Mutating an antibody Fv against a Devosiaceae histidine kinase

Target, a histidine kinase from Devosiaceae (possibly a single domain of it): MKPVTLPHPLYVQARGHLEQAIAVLSREPDAAPLIRLLDEAIDIAIELAHLPPSDITILRLTPSDEVRDKTGQE

Starting antibody Fv: VH: QVHLQQSGAELMKPGASVKISCKATGYTSTVGIIEWVKQRPGHGLEWLGEINTGLGITHYNEKFKGKATFTTDTSSNTAYMQLSSLTSEDSAVYYCSRLLIFYGMAYWGQGTSVTVSS VL: DIVMTQATPSIPVTPGESVSISCRSNKSFLKLLQDMSIYWFLQRPGQSPRLLIFRISKRASGVPDRFSGSGSGTAFTLRISRVEAADVGIYFCLQTYRLPLTFGAGTKLELK

This is the structural model for those sequences.
Amino acid sequence: MKPVTLPHPLYVQARGHLEQAIAVLSREPDAAPLIRLLDEAIDIAIELAHLPPSDITILRLTPSDEVRDKTGQE
Amino acid sequence: QVHLQQSGAELMKPGASVKISCKATGYTSTVGIIEWVKQRPGHGLEWLGEINTGLGITHYNEKFKGKATFTTDTSSNTAYMQLSSLTSEDSAVYYCSRLLIFYGMAYWGQGTSVTVSS
Amino acid sequence: DIVMTQATPSIPVTPGESVSISCRSNKSFLKLLQDMSIYWFLQRPGQSPRLLIFRISKRASGVPDRFSGSGSGTAFTLRISRVEAADVGIYFCLQTYRLPLTFGAGTKLELK
């Protein structure tokens, strides 16, 4: 069975919250600059949610293992 | 990257309605807020309003309320503007636009010329 | 509504000169929000508008550094140093601070 590429669930969830913030603010004319920032943040969240897995060898949030192993008790 | 492609020029009679399309292409699932802008010679650029294409939320310039109606088809990433009860005052070039604050980018459609003649 | 006024409808220039284009609002913008709210566009004959400046003073990608923007409160300025023939066209400011969005009437830059 070949893997199906799914959007990253945290960014999908974040997008939903950003959309709801826009909906709440939309009846306030003074919110226009904030709504535009939120709209652009949604674009970013969509891009990040669909980013393919990276071949880059940069570790994804395990640098503490290297620090603890190296330092011991620095 | 977003590209906005508008439908072609329209020659219309007074009292008719016309629907202009703005298709967003690129590698995104939705295009976000689309602005609609009118340009007549000697009158500069006038904002007609906007539609959030993902949410369907619209805001209209009160000056054009009842003249313009915005809709969207999210499956094709296409925004629409319908102009009703056309008069010679509606003869203009109409643009759709996407403005991006953080990226420092603005995408404009190529414009759609509407000519209303009797 | 916020009215954006470009008081000068046309500026004749000679290539190599510097020019400033003014845009004024009828209402003061809150400092926190004004940075996000002012754009400058160039429209060449027969073309769609092109973004030059966003956030009052930031150059859009591909815009030469001879274009600069400044301002605060109610007064905003686009400056073009060493004008070239390709700079001919109509320059518009736009505010996105408050709906309805409003453009200045435009300032045409034309060769003498």
């Amino acid at each position: 069975m070949k893997p199906v590429t799914l959007p990253h669930p945290l960014y999908v969830q974040a997008r939903g919250h950003l959309e709801q913030a826009i909906a709440v603010l939309s009846r306030e004319p003074d919110a226009a600059p904030l709504i535009r920032l939120l709209d652009e943040a949604i674009d970013i969240a969509i891009e990040l949610a669909h980013l393919p897995p990276s071949d880059i060898t940069i570790l994804r949030l395990t640098p503490s293992d290297e620090v603890r192993d190296k330092t011991g008790q620095e | 990257q977003v590209h906005l492609q508008q439908s072609g020029a329209e020659l219309m009679k007074p009292g008719a309605s016309v629907k202009i399309s703005c298709k967003a292409t690129g590698y995104t699932s939705t295009v976000g807020i689309i602005e609609w802008v009118k340009q007549r010679p000697g009158h500069g650029l006038e904002w007609l309003g906007e539609i959030n294409t993902g949410l369907g939320i619209t805001h209209y310039n009160e000056k054009f309320k009842g003249k313009a109606t915005f809709t969207t088809d999210t499956s094709s990433n296409t925004a629409y503007m319908q102009l009703s009860s056309l008069t010679s005052e509606d003869s203009a070039v109409y643009y759709c636009s996407r403005l991006l604050i953080f990226y420092g980018m603005a995408y404009w459609g190529q414009g759609t010329s509407v000519t209303v003649s009797s | 509504d916020i009215v954006m006024t470009q008081a000068t409808p046309s500026i004749p220039v000679t290539p190599g000169e510097s020019v400033s284009i003014s845009c004024r609002s009828n209402k003061s913008f809150l400092k926190l929000l004004q940075d996000m709210s002012i754009y400058w566009f160039l429209q060449r004959p027969g073309q769609s508008p092109r973004l030059l400046i966003f956030r009052i003073s930031k150059r859009a990608s591909g815009v030469p550094d001879r274009f600069s923007g400044s301002g605060s409160g109610t007064a905003f300025t686009l400056r073009i140093s060493r004008v070239e023939a390709a700079d001919v066209g109509i320059y518009f400011c736009l505010q996105t601070y408050r709906l309805p969005l409003t453009f200045g009437a435009g300032t045409k830059l034309e060769l003498k």

The site was largely helical. In the starting model, the heavy chain met a charged stretch comprising target Arg36, Asp39, Glu40 and Asp43, while its CDR-H2 loop lay over Glu19, Ile22, Ala23 and Ser26. The light chain covered Asp30, Ala32, Pro33 and Leu37.

Antibody residues carry H: (heavy) or L: (light) and are numbered sequentially along each chain; residues without a prefix belong to the target. Each mutant was made from, and compared with, the best design so far, called the parent. All structures and binding effects were computed, so experiments might show something different.

Mutant 1. With L:p.Leu99Phe, in CDR-L3, predicted affinity was essentially unaltered. The leucine had rested against Ala32; phenylalanine kept that contact and also reached Pro29, adding packing and a hydrogen bond between backbones. L:Arg98 touched Pro29 too, but H:Tyr103 lost its backbone hydrogen bond to Glu40. Gains and losses may have cancelled, and the parent was kept.

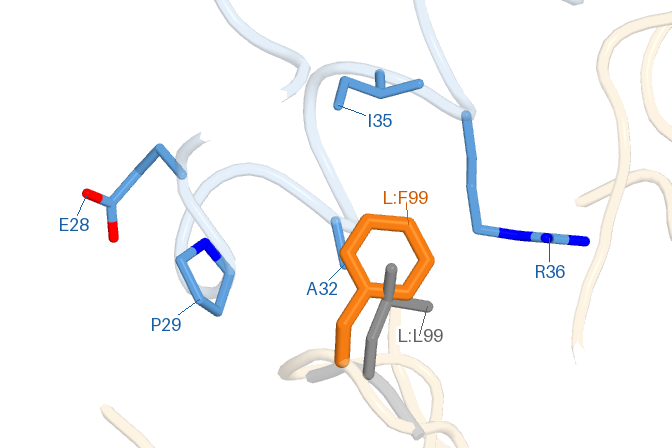
L:p.Leu99Phe near Pro29 and Ala32, with the old side chain gray, the new one orange and target residues blue. Here and below, any dashes link polar atoms that lie close in one sampled model; the discussion ignores those that don't recur across predictions.

Mutant 2. Versus the parent, H:p.Arg98Asn was predicted to bind worse. This CDR-H3 arginine had formed salt bridges with both Asp39 and Asp43, which a short, neutral asparagine could not reproduce. The mutant could not be placed reliably on the target, so the loss of charge pairing was a likely explanation only. It was discarded.

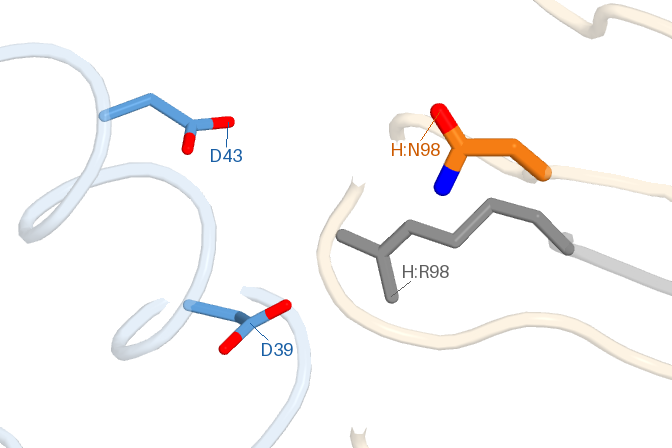
H:p.Arg98Asn with target Asp39 and Asp43.

Mutant 3. The predicted effect of H:p.Leu55Phe on binding was negative. In CDR-H2, the leucine had fitted against Glu19 and Ile22, and its replacement left the binding geometry uncertain. Phenylalanine is also hydrophobic, so the size or shape of its rigid ring was the probable difficulty. Leucine stayed.

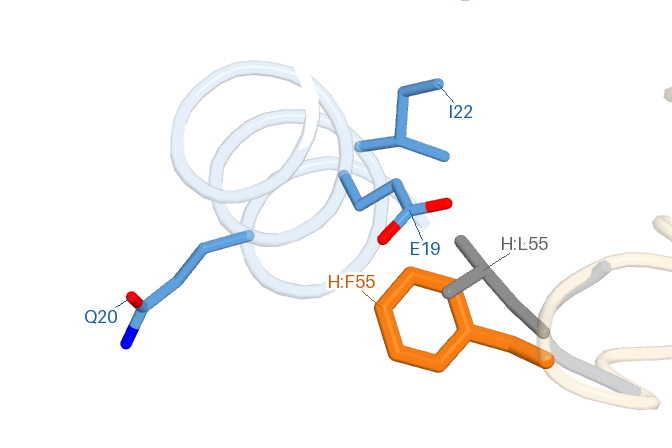
H:p.Leu55Phe overlaid on the parent's pose, near Glu19 and Ile22.

Mutant 4. When H:p.Gly32Asn, H:p.Leu55Lys and H:p.Ile57Ser were modeled together, the complex was destabilized. H:Gly32 had only grazed Asp39, but H:Leu55 and H:Ile57 had covered Glu19, Ile22, Ala23 and Ser26. No dependable arrangement emerged for the mutant. Making both hydrophobic residues polar plausibly spoiled that patch, although the mutations could not be judged separately. None was kept.

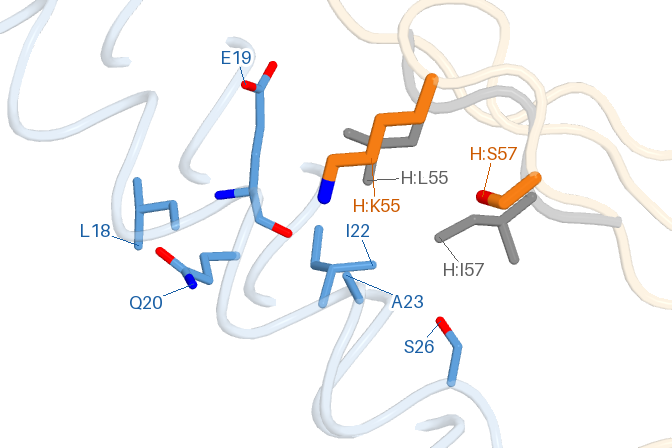
H:p.Leu55Lys and H:p.Ile57Ser overlaid on the parent's pose, near Glu19, Ile22, Ala23 and Ser26.

Mutant 5. For H:p.Thr28Ala, in CDR-H1, computed affinity stayed in the same class. Threonine and alanine each made only glancing contact with Glu47. The antibody shifted on the target, but the threonine hydroxyl apparently contributed little, and the parent stood.

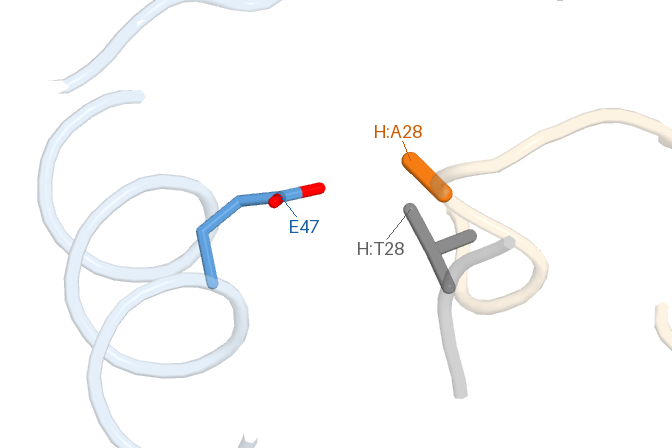
H:p.Thr28Ala beside Glu47, with the parent overlaid on the mutant's pose.

Mutant 6. Compared with the parent, the combination of H:p.Ile101Asp, L:p.Leu33Ile and L:p.Thr96Pro was expected to bind less well. H:Ile101 had leaned on Arg36 and hydrogen-bonded to Glu40 through its backbone, L:Leu33 had covered Pro33, and L:Thr96 had brushed Ala32, Pro33 and Arg36. The mutant's placement was unresolved. An acid beside Glu40 or a proline constraining CDR-L3 could have contributed, and the set was dropped.

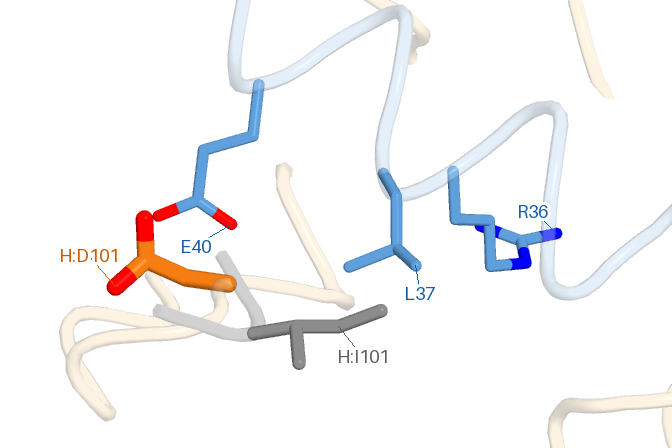
H:p.Ile101Asp overlaid on the parent's pose, near Arg36, Leu37 and Glu40.

Mutant 7. The joint effect of H:p.Thr28Asn, H:p.Gly32Arg and H:p.Arg98Phe on predicted binding was unfavorable. The first two positions had scarcely met Glu47 and Asp39, respectively, whereas the third had held the two aspartates. No trustworthy complex was obtained. As in mutant 2, removing the charge at H:98 was a reasonable suspect, and a new arginine at H:32 did not rescue the design. The parent remained.

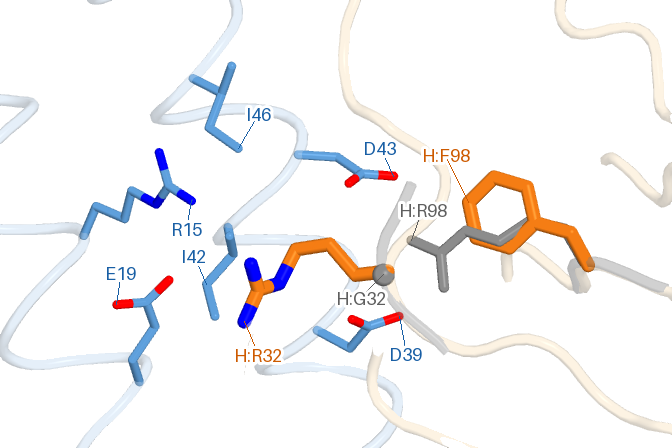
H:p.Gly32Arg and H:p.Arg98Phe overlaid on the parent's pose, near Asp39 and Asp43.

Mutant 8. When H:p.Thr58Ala was modeled, the stability of the complex was about the same. Neither residue at this CDR-H2 position made a lasting target contact, although both neighbors, H:Ile57 and H:His59, did so in the parent. The mutation was not carried forward.

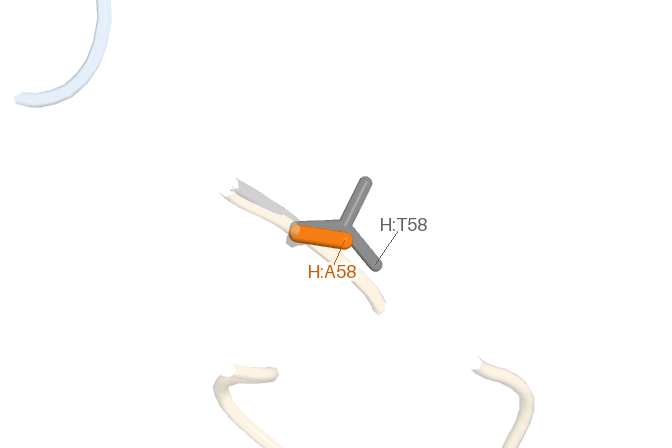
H:p.Thr58Ala, with no target residue close enough to draw.

Mutant 9. With H:p.Ser29Glu and H:p.Phe102Ile, predicted affinity was greatly improved. The CDR-H1 serine had simply rested on Ile46. The longer, charged glutamate kept that contact, formed a salt bridge with Arg15, and both packed against and hydrogen-bonded to His50, which H:Thr28 now touched as well. In CDR-H3, isoleucine preserved the phenylalanine's packing on Leu37 and Glu40 and its backbone bond to Glu40. The new contacts pointed toward the glutamate, but neither mutation was tested alone. This mutant became the parent.

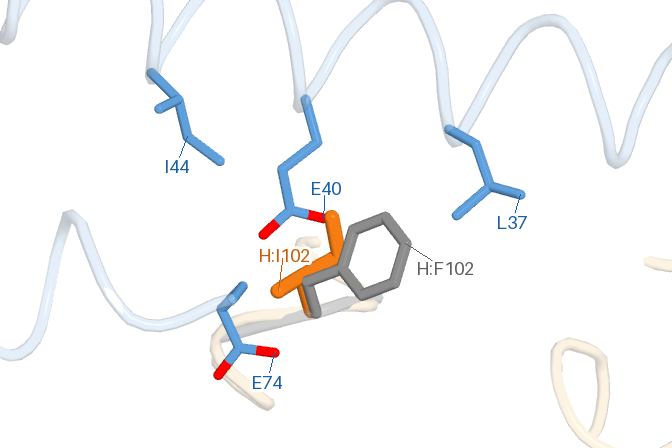
H:p.Phe102Ile with target Leu37, Glu40 and Ile44.

Mutant 10. Versus the new parent, a design bearing H:p.Glu50Thr, H:p.Arg98Lys and H:p.Ile102Leu bound worse in the prediction. Threonine gave up the salt bridge from H:Glu50 to Arg36. Lysine paired with Asp39 alone, whereas arginine's broad guanidinium group had also reached Asp43. Leucine reproduced the isoleucine's contacts, but H:Thr30 lost a hydrogen bond to Arg15. The missing polar interactions were the likeliest cost, and the mutant was set aside.

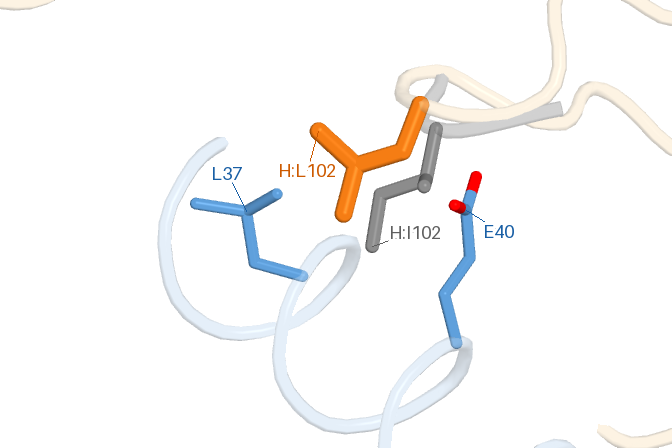
H:p.Ile102Leu beside Leu37 and Glu40, with the parent overlaid on the mutant's pose.

Mutant 11. The computed effect of H:p.Val31Asp, H:p.Ile33Gln and H:p.Ile101Tyr was strongly negative. H:Val31 had sat at the edge of Asp43, H:Ile33 had packed on Asp39 and bonded to it through the backbone, and H:Ile101 had contacted Arg36 and Glu40. The model gave no credible placement for the mutant. An added acid near Asp43 and disturbed packing around Asp39 were both possible causes. All three mutations were rejected.

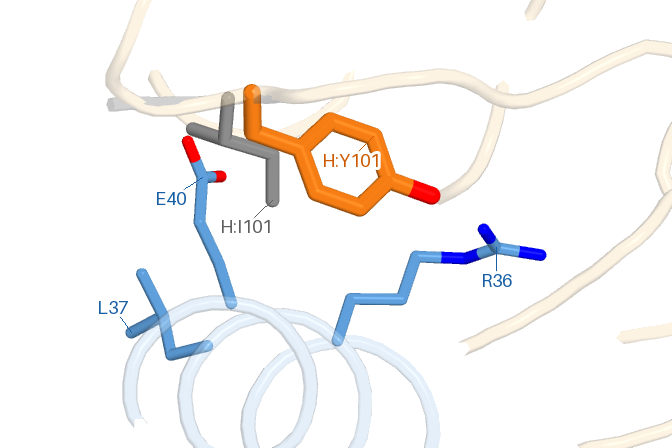
H:p.Ile101Tyr overlaid on the parent's pose, near Arg36, Leu37 and Glu40.

Mutant 12. When H:p.Tyr27Thr, H:p.Glu35Gln and H:p.Leu99Ile were modeled, the complex became less stable. Glutamine resembles glutamate but lacks its charge, and the salt bridge to Arg36 dwindled to a marginal contact. H:27 and H:99 lost their light touches on Asp43 and Arg36, respectively, and H:Thr28 and H:Glu29 stopped packing on His50. A new hydrogen bond from H:Tyr103 to Glu47 apparently did not compensate, so the parent was retained.

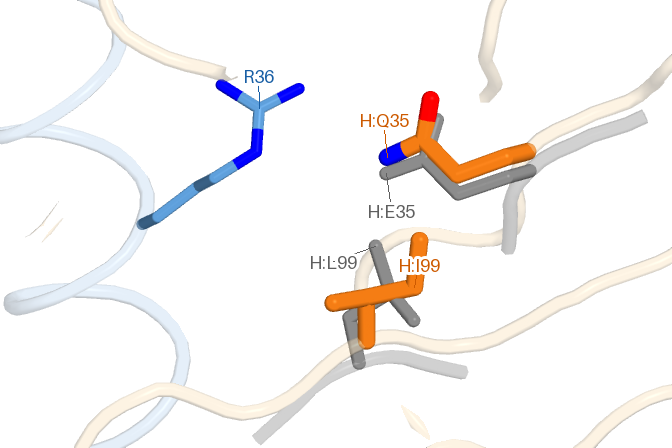
H:p.Glu35Gln and H:p.Leu99Ile with target Arg36.

Mutant 13. For H:p.Tyr27Asn with H:p.Leu99Lys, predicted affinity was severely compromised. The original residues had only skimmed Asp43 and Arg36, yet the mutant had no well-defined binding mode. Such slight contacts did not explain the size of the loss. Lysine might have repelled Arg36, but mutant 12 had altered both positions without adding charge there, so these residues may also have supported loop shape. Neither mutation was kept.

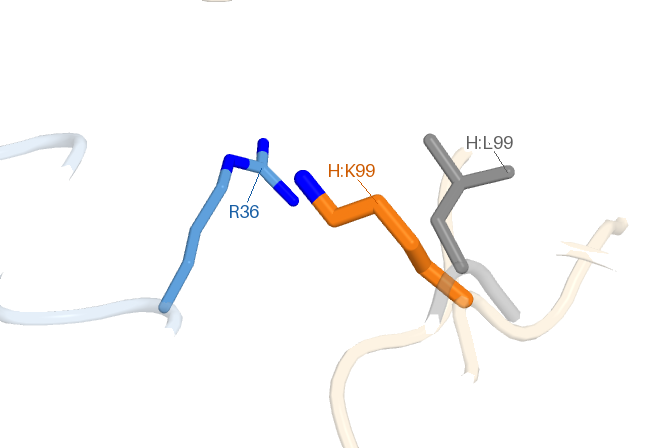
H:p.Leu99Lys overlaid on the parent's pose, near Arg36.

Mutant 14. Relative to the parent, H:p.Asn52Tyr plus H:p.Ile101Tyr was predicted to bind more weakly. The CDR-H2 asparagine had lain just within reach of Ile22 and Asp39, and its replacement packed on Ile22. H:Tyr101 kept the backbone bond to Glu40 but leaned on Leu37 instead of Arg36, while L:Met36 gained contact with Pro33. These contacts offered no clear reason for the decline, and the pair was discarded.

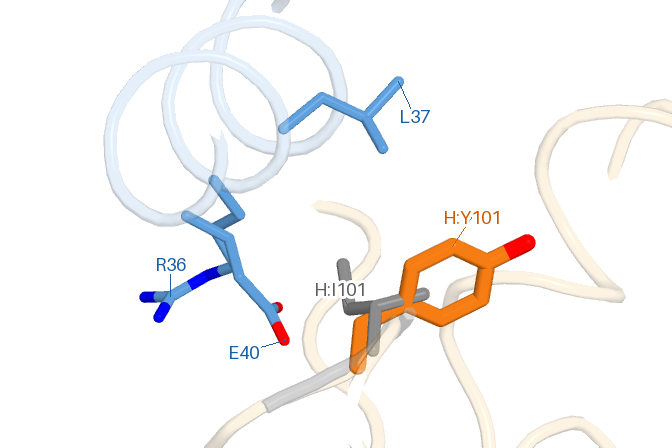
H:p.Ile101Tyr with target Arg36, Leu37 and Glu40.

Mutant 15. The effect of H:p.Ile33Glu on modeled binding was sharply negative. Glutamate retained both the packing and the backbone hydrogen bond to Asp39, but brought its own negative charge close to that aspartate. Repulsion probably outweighed the preserved contacts. Neutral glutamine had also appeared here in the poorly performing mutant 11, so polarity itself may have been unwelcome. Isoleucine stayed.

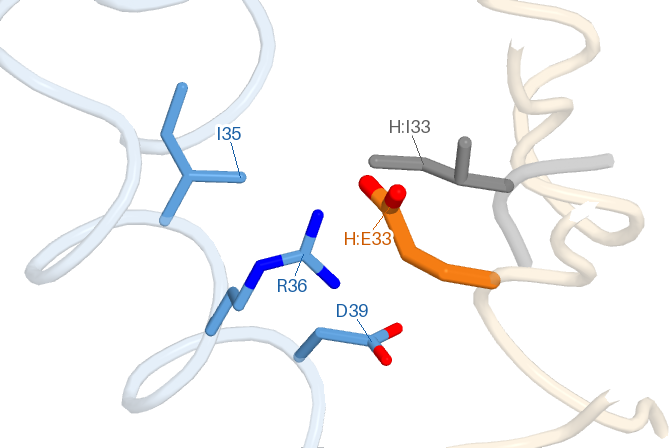
H:p.Ile33Glu with target Ile35, Arg36 and Asp39.

Mutant 16. When H:p.Met105Thr was modeled, the complex was stabilized. Neither methionine nor threonine at this CDR-H3 position touched the target consistently, so direct contacts could not account for the gain. An indirect effect on the loop was conceivable. This mutant became the parent.

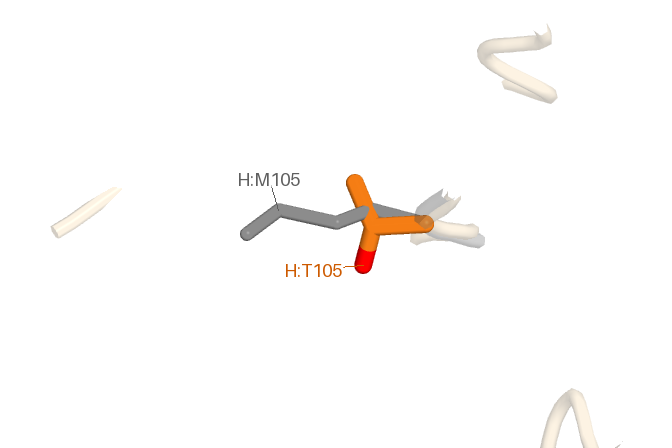
H:p.Met105Thr, with no target residue near enough to show.

Mutant 17. With H:p.Gly54Asn, H:p.Tyr103Leu and L:p.Lys58Glu, predicted affinity was improved. The CDR-H2 glycine had made no stable contact, whereas asparagine hydrogen-bonded to Glu19. Leucine maintained the tyrosine's backbone bond to Glu40 and its packing on Glu40 and Ile44. L:58, in CDR-L2, stayed clear of the target. Elsewhere, Arg36 gained a backbone bond from H:Leu99 and packing from H:Ile102, while H:Thr28 left Ile46 and L:Met36 left Leu37. The added hydrogen bonds plausibly helped, though no single mutation could be credited. All three entered the parent.

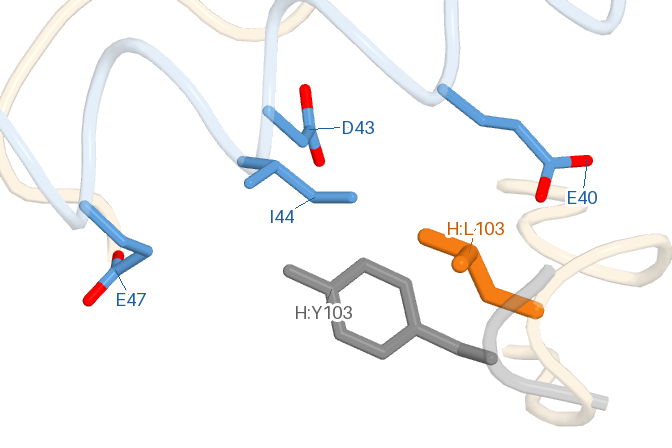
H:p.Tyr103Leu with target Glu40, Asp43, Ile44 and Glu47.

Mutant 18. Versus that parent, the combination of H:p.Leu55Ile, H:p.Ile102Val and L:p.Leu99Gly was predicted to bind far worse. H:Ile55 kept Glu19 and Ile22 and added Ala23. However, the shorter H:Val102 held only Glu40, losing Arg36 and Leu37, and L:Gly99 had no side chain to cover Ala32. H:Leu99 also lost its bond to Arg36, and H:Leu103 its packing on Glu40 and Ile44. Contacts gained by H:Thr28 with Ile46 and Glu47, and by L:Met36 with Leu37, seemingly could not offset the loosened CDR-H3. The mutant was rejected.

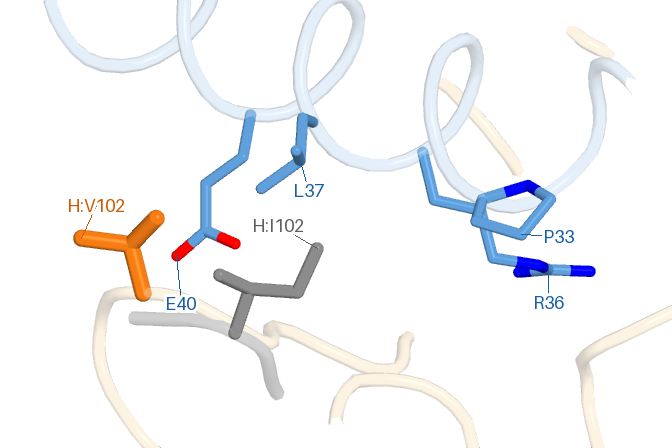
H:p.Ile102Val with target Pro33, Arg36, Leu37 and Glu40.

The best design overall was mutant 17, which carried H:p.Ser29Glu, H:p.Gly54Asn, H:p.Phe102Ile, H:p.Tyr103Leu, H:p.Met105Thr and L:p.Lys58Glu. Its interface was modeled with confidence, and it was predicted to bind far better than the starting antibody.

Final sequence: VH: QVHLQQSGAELMKPGASVKISCKATGYTETVGIIEWVKQRPGHGLEWLGEINTNLGITHYNEKFKGKATFTTDTSSNTAYMQLSSLTSEDSAVYYCSRLLIILGTAYWGQGTSVTVSS VL: DIVMTQATPSIPVTPGESVSISCRSNKSFLKLLQDMSIYWFLQRPGQSPRLLIFRISERASGVPDRFSGSGSGTAFTLRISRVEAADVGIYFCLQTYRLPLTFGAGTKLELK

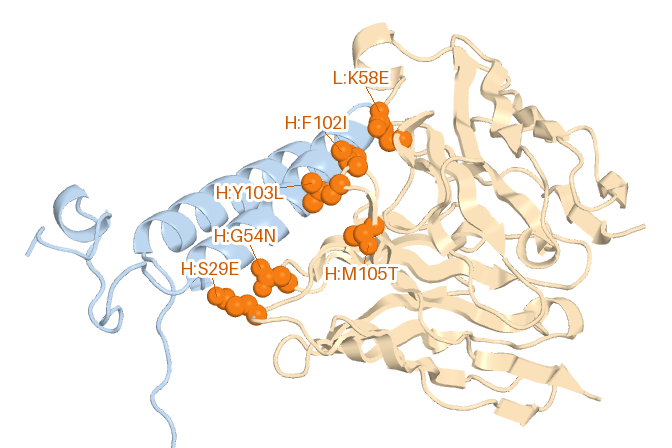
The whole final complex, with the target pale blue, the antibody pale orange and side chains that differ from the start as orange spheres.

For this target, the predictions favored closely matched charges: arginine at H:98 spanning Asp39 and Asp43, glutamate at H:35 facing Arg36, and glutamate at H:29 reaching Arg15 and His50. L:Arg98 paired with Asp30, though it was never varied. Hydrogen bonds completed the polar framework, from H:Asn54 to Glu19, from H:His59 to the Ser26 backbone, and from the backbone of H:101 to H:103 to Glu40.

Around these, the models favored medium-sized aliphatic side chains: isoleucine at H:33 against Asp39, leucine at H:55 and isoleucine at H:57 over the Glu19 to Ser26 patch, and leucine or isoleucine from H:99 to H:103 along Arg36, Leu37, Glu40 and Ile44. L:99 accepted leucine or phenylalanine over Ala32, and threonine was preferred to methionine at H:105.

The clearest things to avoid, judging from single mutations, were an acid at H:33, loss of the arginine at H:98 and a phenylalanine ring at H:55. With less certainty, since the mutations came in groups, the predictions also argued against removing the acids at H:35 and H:50, replacing H:Tyr27, H:Leu99 or H:Ile101, and shrinking the side chains at H:102 and L:99.